Designing a minibinder against a WYL domain-containing protein

The target is a WYL domain-containing protein, with this sequence: MADRKRNFALEQRLRFIDFLLDHYGRLNRGALVDYFGISVPQASIDIRTYQEHAGAEQMRYDLSERCYLAEKGFKRCWP

The starting binder is: SEKSLSEALEEFFRVMREFRKKSEESEELAEFEEKIKRKYNKALRKFEGEDEEEFKKLLREFIELLEAKLQ

Computed backbone of the complex, before any changes:
Amino acid sequence: MADRKRNFALEQRLRFIDFLLDHYGRLNRGALVDYFGISVPQASIDIRTYQEHAGAEQMRYDLSERCYLAEKGFKRCWP
Amino acid sequence: SEKSLSEALEEFFRVMREFRKKSEESEELAEFEEKIKRKYNKALRKFEGEDEEEFKKLLREFIELLEAKLQ
Repeated sequence: MADRKRNFALEQRLRFIDFLLDHYGRLNRGALVDYFGISVPQASIDIRTYQEHAGAEQMRYDLSERCYLAEKGFKRCWP
Repeated sequence: SEKSLSEALEEFFRVMREFRKKSEESEELAEFEEKIKRKYNKALRKFEGEDEEEFKKLLREFIELLEAKLQ
């Protein structure tokens, strides 16, 4: 029961990442911190978890933009 | 209902992002946004997975409140 609640909350954070990349083409940890009240380290873990599911070719970190950018041909993982 | 939980969540995220554009310029709207975020996150932490329709109802209520605040 407790694990299901934690997994659901994580799933919604991952869905939010999916949503941001799809609709805005970009994402940073601040959006997760702001919307979900999680720590910066947790936001980093969530983005890594997302990328592991979505595939490394779907997004990249851009040092000049200081955010993650969706790659060309990005495809939703949580529709 | 007609909408899946996934569809309801994405609608809520979209409405929240649009609300943010206005709240960046208004302390009153920013405070309202924070209230909705706190209520959403509290509901999210308590969601058991079996109460999908109740959670969708809450999302619709939040959307209506946000939209009404902008009128």

All structures and binding outcomes here are computed predictions, and none comes from an experiment.

The first variant replaces R with I at position 17, in the binder's first helix, where the arginine rests against the target's Y24. The modelled interface improves greatly, and this variant becomes the running best. Isoleucine keeps the contact with Y24 and also reaches the target's F16 and F19. A compact, branched hydrocarbon probably suits this aromatic patch better than a long side chain with a charged tip.

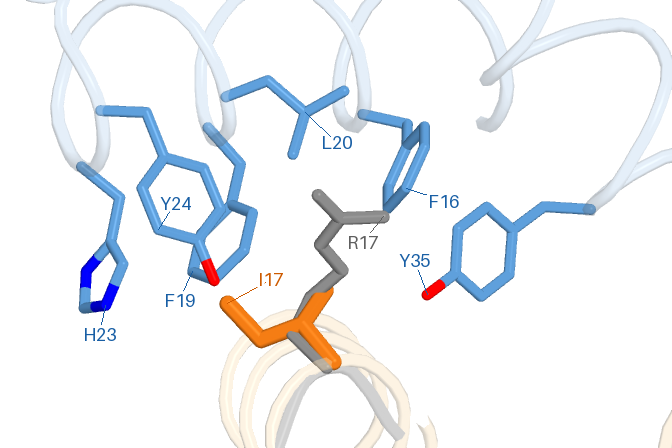
R to I at position 17 near the target's F16, F19, H23 and Y24, with the old side chain in gray, the new one in orange and target residues in blue. Here and below, any dashes link polar atoms that lie close in one sampled model; the text goes by what most predictions agree on, which may be fewer bonds.

One turn back along the helix, F13 lies against the target's R15, F16 and F19. Changing F to Y at position 13 is predicted to impair binding, so phenylalanine stays. Tyrosine keeps those neighbors and adds a hydrogen bond to the backbone of the target's Q12. That bond may not repay the cost of fitting a larger, more polar side chain into a snug site.

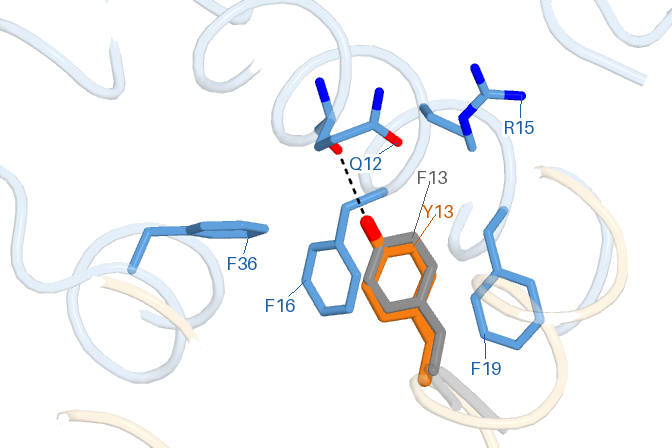
F to Y at position 13, with the target's Q12, R15, F16 and F19.

Next comes E to T at position 48, in the loop after the binder's second helix, where glutamate leans on the target's K5. The modelled interface deteriorates, and the replacement is dropped. Threonine only grazes K5, and it likely lacks both the reach and the negative charge to partner a lysine.

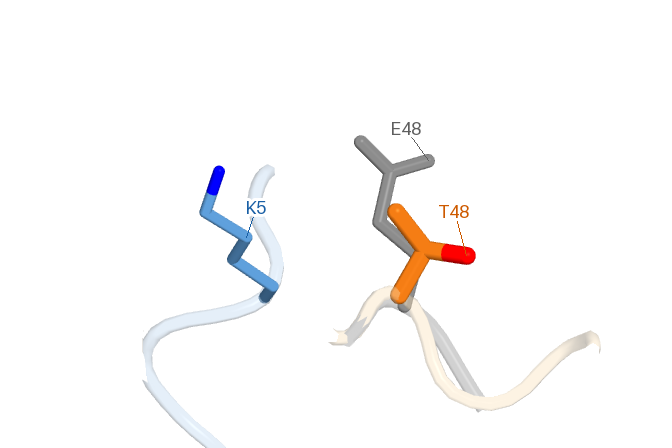
E to T at position 48, beside the target's K5.

Back in the first helix, M16 sits against the target's Y35. The replacement of M with Q at position 16 is predicted to destabilize the complex severely, and methionine is retained. Glutamine still touches Y35. Elsewhere, the binder's R20 loses that ring, its F13 gains it, and its S6 forms a hydrogen bond to the target's R15. A polar amide is probably a poor substitute for methionine's greasy, flexible chain on this surface.

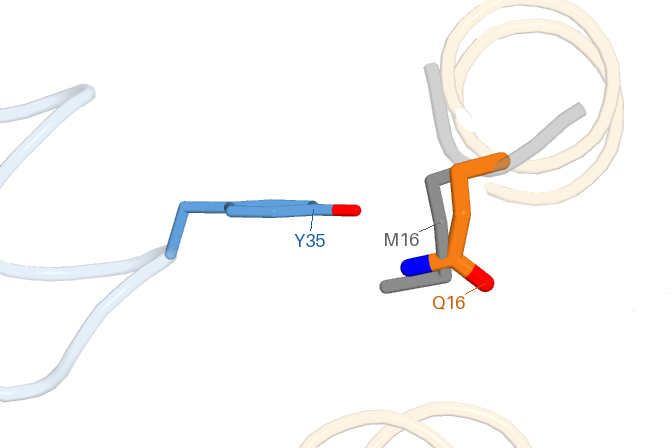
M to Q at position 16, next to the target's Y35.

The following variant changes K to E at position 46, a site in the second helix with no lasting contact with the target. Predicted binding is essentially unchanged, and the running best keeps its lysine. The glutamate merely brushes the target's K5, which suggests that this position is too peripheral for its charge to matter much.

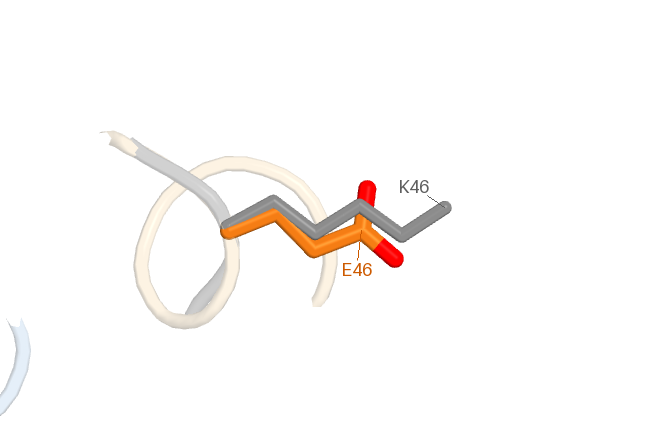
K to E at position 46, with no target residue near enough to be drawn.

In the first helix, E10 makes a salt bridge with the target's R76. With E to D at position 10, the modelled interface holds steady, and the replacement is not adopted. Aspartate preserves the bridge and touches the target's F19. The binder's S6 also gains a hydrogen bond to the target's R15, while its L5 slips off the target's F8. Either acid appears able to serve R76.

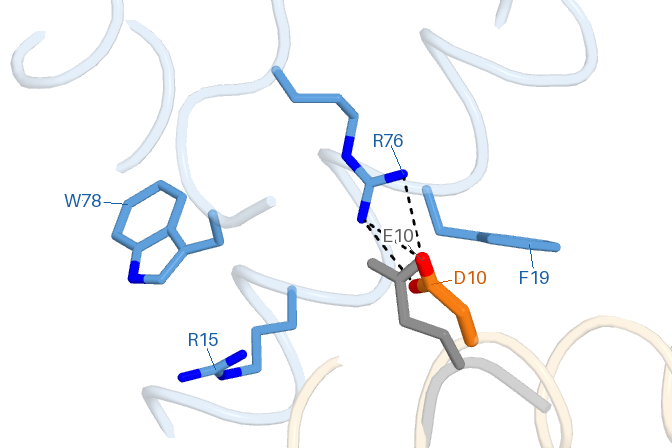
E to D at position 10, with the target's R15, F19, R76 and W78.

K37, in the binder's second helix, forms a salt bridge with the target's D34, donates a hydrogen bond to its backbone and lies along Y35. Replacing K with L at position 37 is predicted to stabilize the complex, making this the new running best. Leucine gives up the polar bonds and keeps only the contact with Y35. Nonpolar cover for the ring may be worth more than an exposed ion pair, especially since the binder's R20 already pairs with D34.

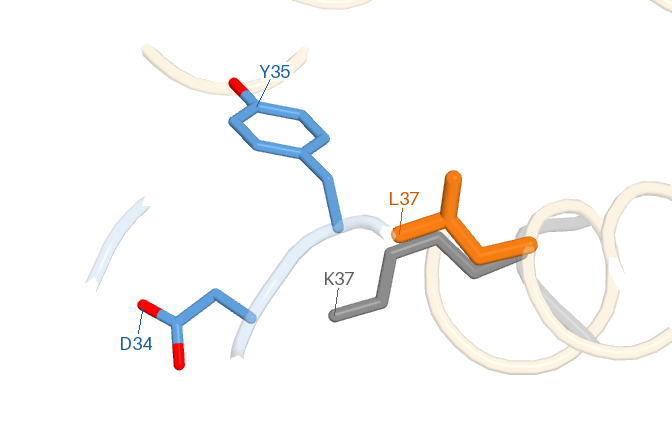
K to L at position 37, beside the target's D34 and Y35.

Further along that helix, R45 has no consistent partner on the target. The variant with R to E at position 45 is predicted to impair binding and is set aside. A hydrogen bond involving backbone appears between this residue and the target's K5, while the binder's I17 loses touch with the target's H23. These small shifts do not clearly explain the result.

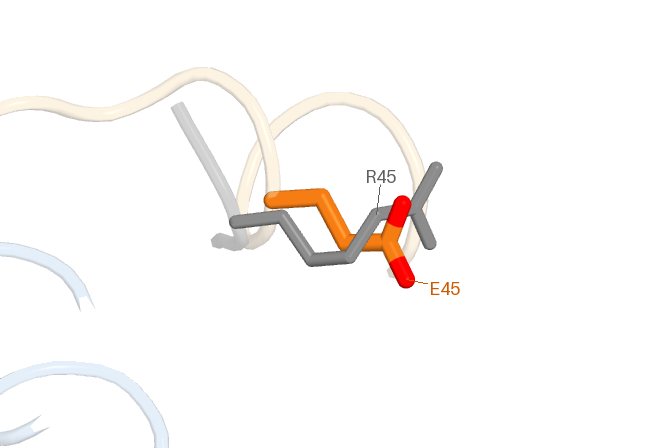
R to E at position 45, where no target residue lies within drawing range.

The next replacement is E to Y at position 48. In the running best, this loop glutamate both touches the target's K5 and forms a salt bridge with it. The modelled interface deteriorates sharply, so glutamate remains. Tyrosine lies against K5 but cannot pair with its charge, and the binder's I17 loses the target's H23. Threonine and tyrosine differ greatly in size, yet both remove the negative charge, which points to that charge as the useful feature.

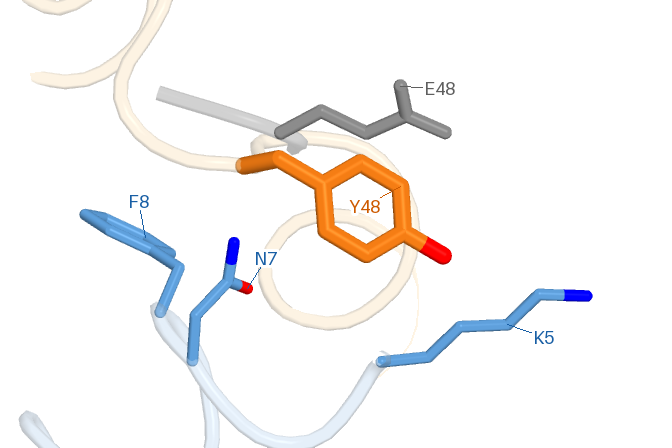
E to Y at position 48, with the target's K5, N7 and F8.

L44, in the second helix, nestles among the target's F8, A9, Q12 and F36. Exchanging L for I at position 44 is predicted to improve binding, and the running best now carries it along with I17 and L37. Isoleucine keeps the same neighbors and adds a hydrogen bond between its own backbone and that of A9. The binder's L9 also comes against the target's R15. The two side chains are the same size, so the earlier branch point of isoleucine may simply let the helix seat better.

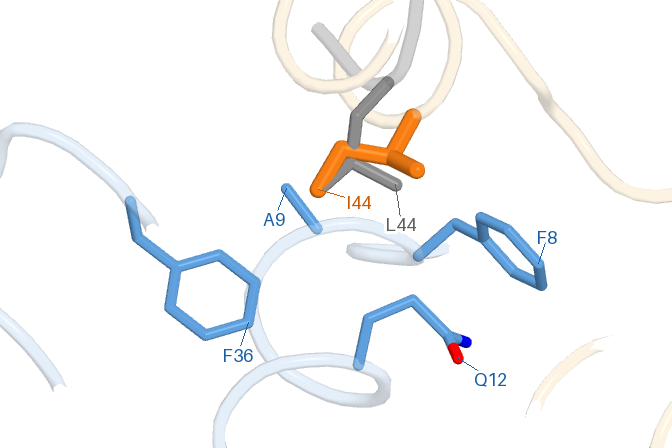
L to I at position 44, among the target's F8, A9, Q12 and F36.

In the loop just beyond, F47 touches the target's F8. A change of F to G at position 47 leaves predicted binding about where it was, and it is not carried forward. Glycine makes no stable contact, the binder's L5 loses F8, and the backbone bond at I44 disappears. Meanwhile, the binder's Y40 gains a hydrogen bond to the target's Q12, its F55 touches that same residue, and its S6 bonds to the target's R15. These gains may offset the missing ring.

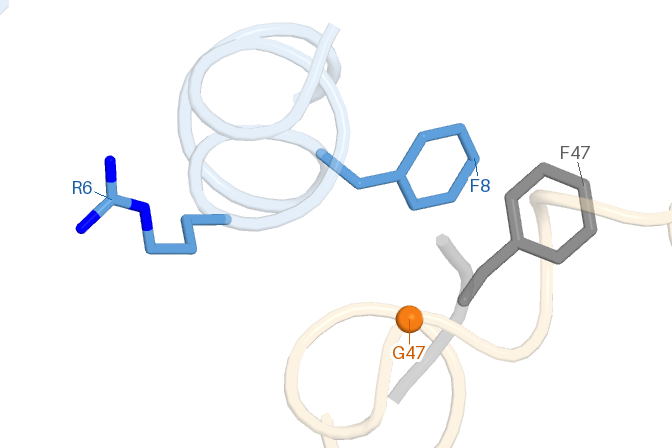
F to G at position 47, near the target's R6 and F8.

R20, in the first helix, pairs with the target's D34 and rests on Y35. The variant with R to L at position 20 is predicted to destabilize the complex markedly and is discarded. Leucine holds on to neither residue. Contacts also shift along the helix: the binder's L9, R14 and I17 each lose a partner, while its E10 and F13 find new ones. With K37 already replaced, removing the arginine leaves D34 without a salt bridge, a likely source of the loss.

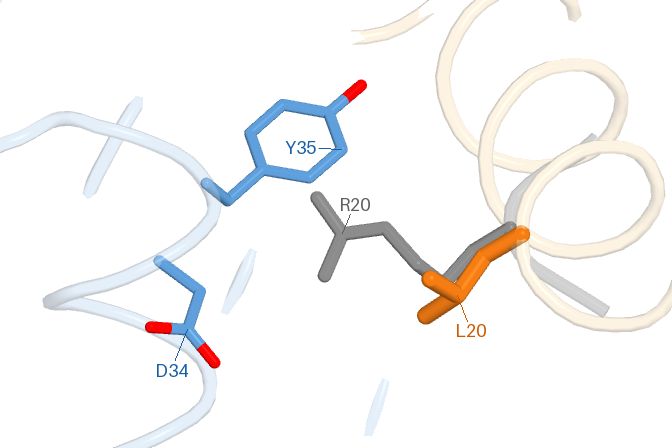
R to L at position 20, with the target's D34 and Y35.

Another variant puts W in place of F at position 13, where the binder's ring meets the target's R15, F16 and F19. Here the modelled interface deteriorates badly, and the running best stands. Tryptophan keeps those contacts and extends to the target's Y35 and F36. Some other contacts form too, but the binder's I17 loses the target's F16 and H23, and its L9 loses R15. As with tyrosine, the site seems to have little room for anything larger than phenylalanine.

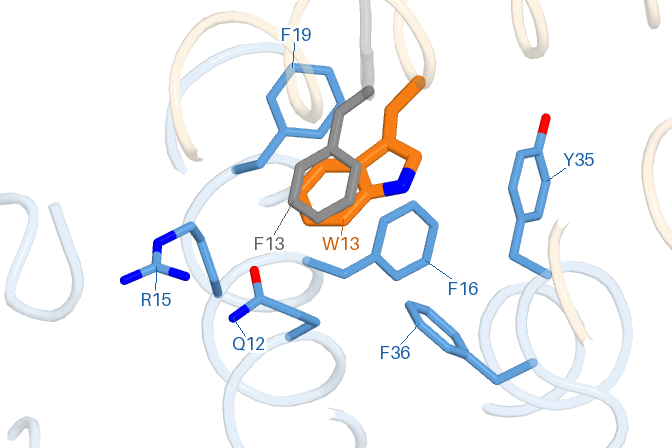
F to W at position 13, surrounded by the target's Q12, R15, F16, F19, Y35 and F36.

The binder's I17 touches the target's F16, F19, H23 and Y24 in the running best. Changing I to Y at position 17 is predicted to impair binding heavily, so isoleucine is kept. Tyrosine retains Y24 but trades the rest for the target's L20 and Y35. The binder's E18 gains a hydrogen bond to Y24, and the backbone bond at I44 is lost. The ring is probably too bulky to settle where isoleucine does.

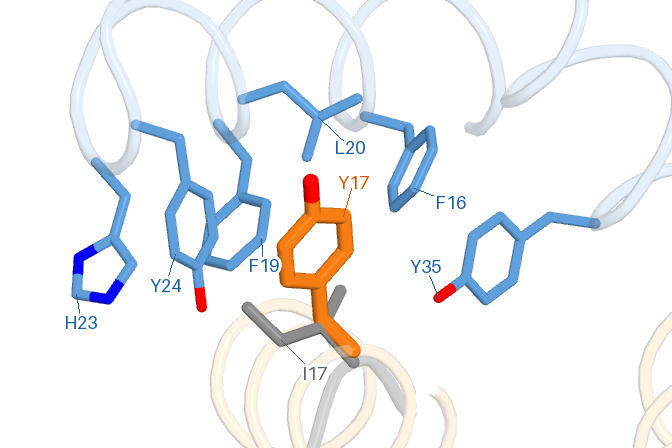
I to Y at position 17, with the target's F16, F19, L20, H23, Y24 and Y35.

Then comes R to W at position 20, replacing the arginine that bridges to the target's D34 and lies on Y35. The prediction is a much less stable complex, and arginine stays. Tryptophan still touches Y35 but offers D34 no charge. The binder also loses the contact from I17 to the target's H23 and the backbone bond at I44. Taken with the leucine variant, this suggests that nonpolar contact cannot stand in for the salt bridge.

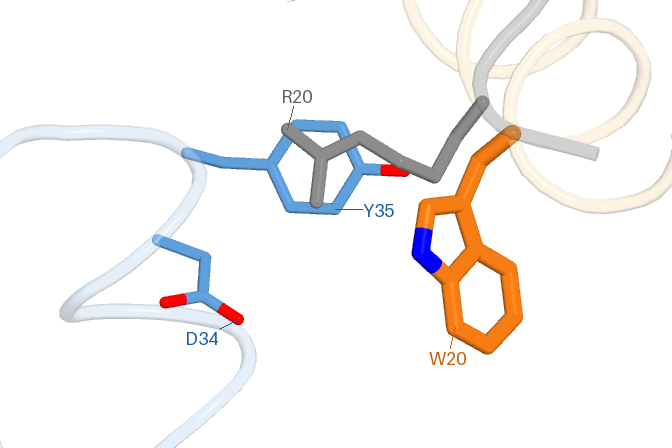
R to W at position 20, beside the target's D34 and Y35.

The replacement of I with F at position 17 swaps out the side chain lodged among the target's F16, F19, H23 and Y24. The modelled interface deteriorates by a wide margin, and the running best is unchanged. Phenylalanine reaches only the target's L20 and Y24, and the backbone bond at I44 again disappears. This ring has no hydroxyl yet behaves much like tyrosine, so size and shape are the likely problem for both.

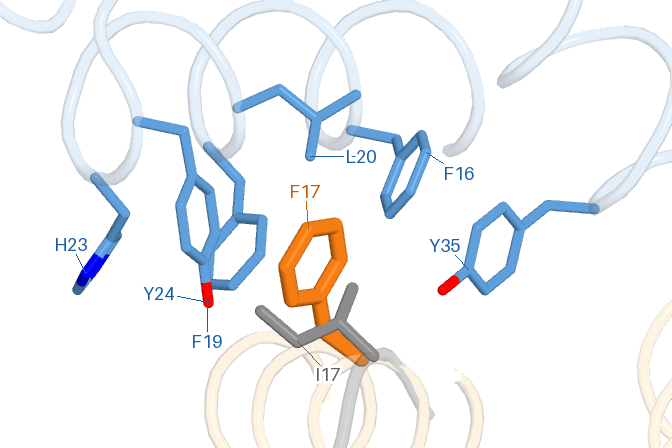
I to F at position 17, near the target's F16, F19, L20, H23, Y24 and Y35.

At position 16, where the binder's methionine meets the target's Y35, a variant changes M to L. It is predicted to impair binding and is not kept. Leucine maintains the contact with Y35, but the backbone bond between the binder's I44 and the target's A9 is lost. The setback is smaller than with glutamine, hinting that nonpolar character helps and that methionine's slender, unbranched shape matters as well.

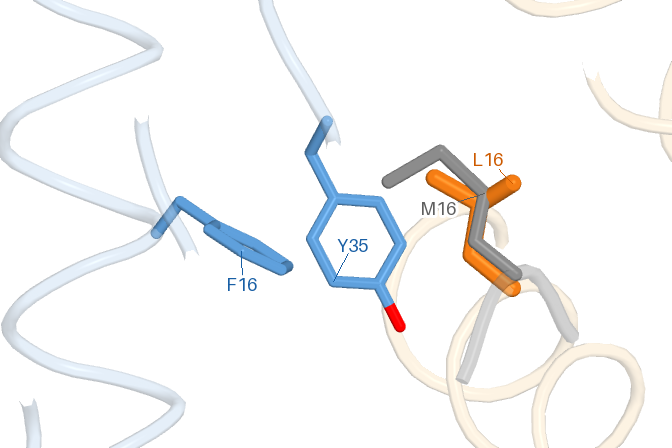
M to L at position 16, with the target's F16 and Y35.

The best design overall combines R to I at position 17, K to L at position 37 and L to I at position 44. It is predicted to bind far better than the starting design, and its interface is modelled with confidence.

Its sequence is: SEKSLSEALEEFFRVMIEFRKKSEESEELAEFEEKILRKYNKAIRKFEGEDEEEFKKLLREFIELLEAKLQ

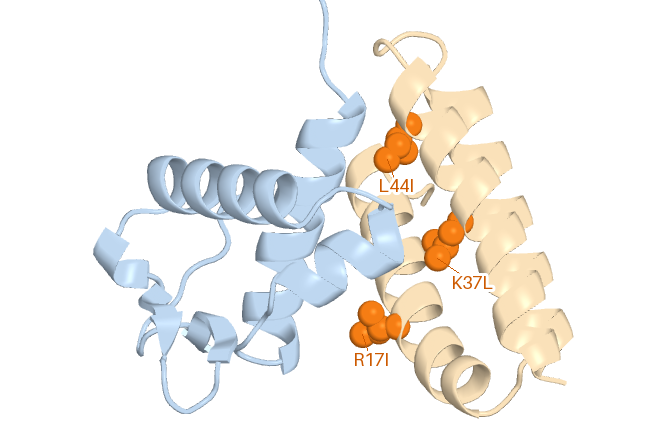
The whole final complex, with the target in pale blue, the binder in pale orange and the side chains that differ from the start as orange spheres.

For this target, the predictions favor well-fitted nonpolar side chains against its aromatic residues. On the binder's first helix, that means phenylalanine at 13 against the target's R15, F16 and F19, methionine at 16 against Y35, and isoleucine at 17 among F16, F19, H23 and Y24. On the second helix, it means leucine at 37 against Y35 and isoleucine at 44 among F8, A9, Q12 and F36. The binder's Y40 and N41 also contact F36, though neither was varied.

The predictions also favor a few specific charges: arginine at 20 for the target's D34 and glutamate at 48 near its K5. Either acid serves at 10, opposite the target's R76, and positions 46 and 47 tolerate the replacements tried. The changes to avoid are larger rings at 13, aromatic residues or arginine at 17, glutamine or leucine at 16, glutamate at 45, and loss of the charge at 20 or 48. Across these models, an added contact or hydrogen bond is less dependable than a side chain whose size and chemistry match its site.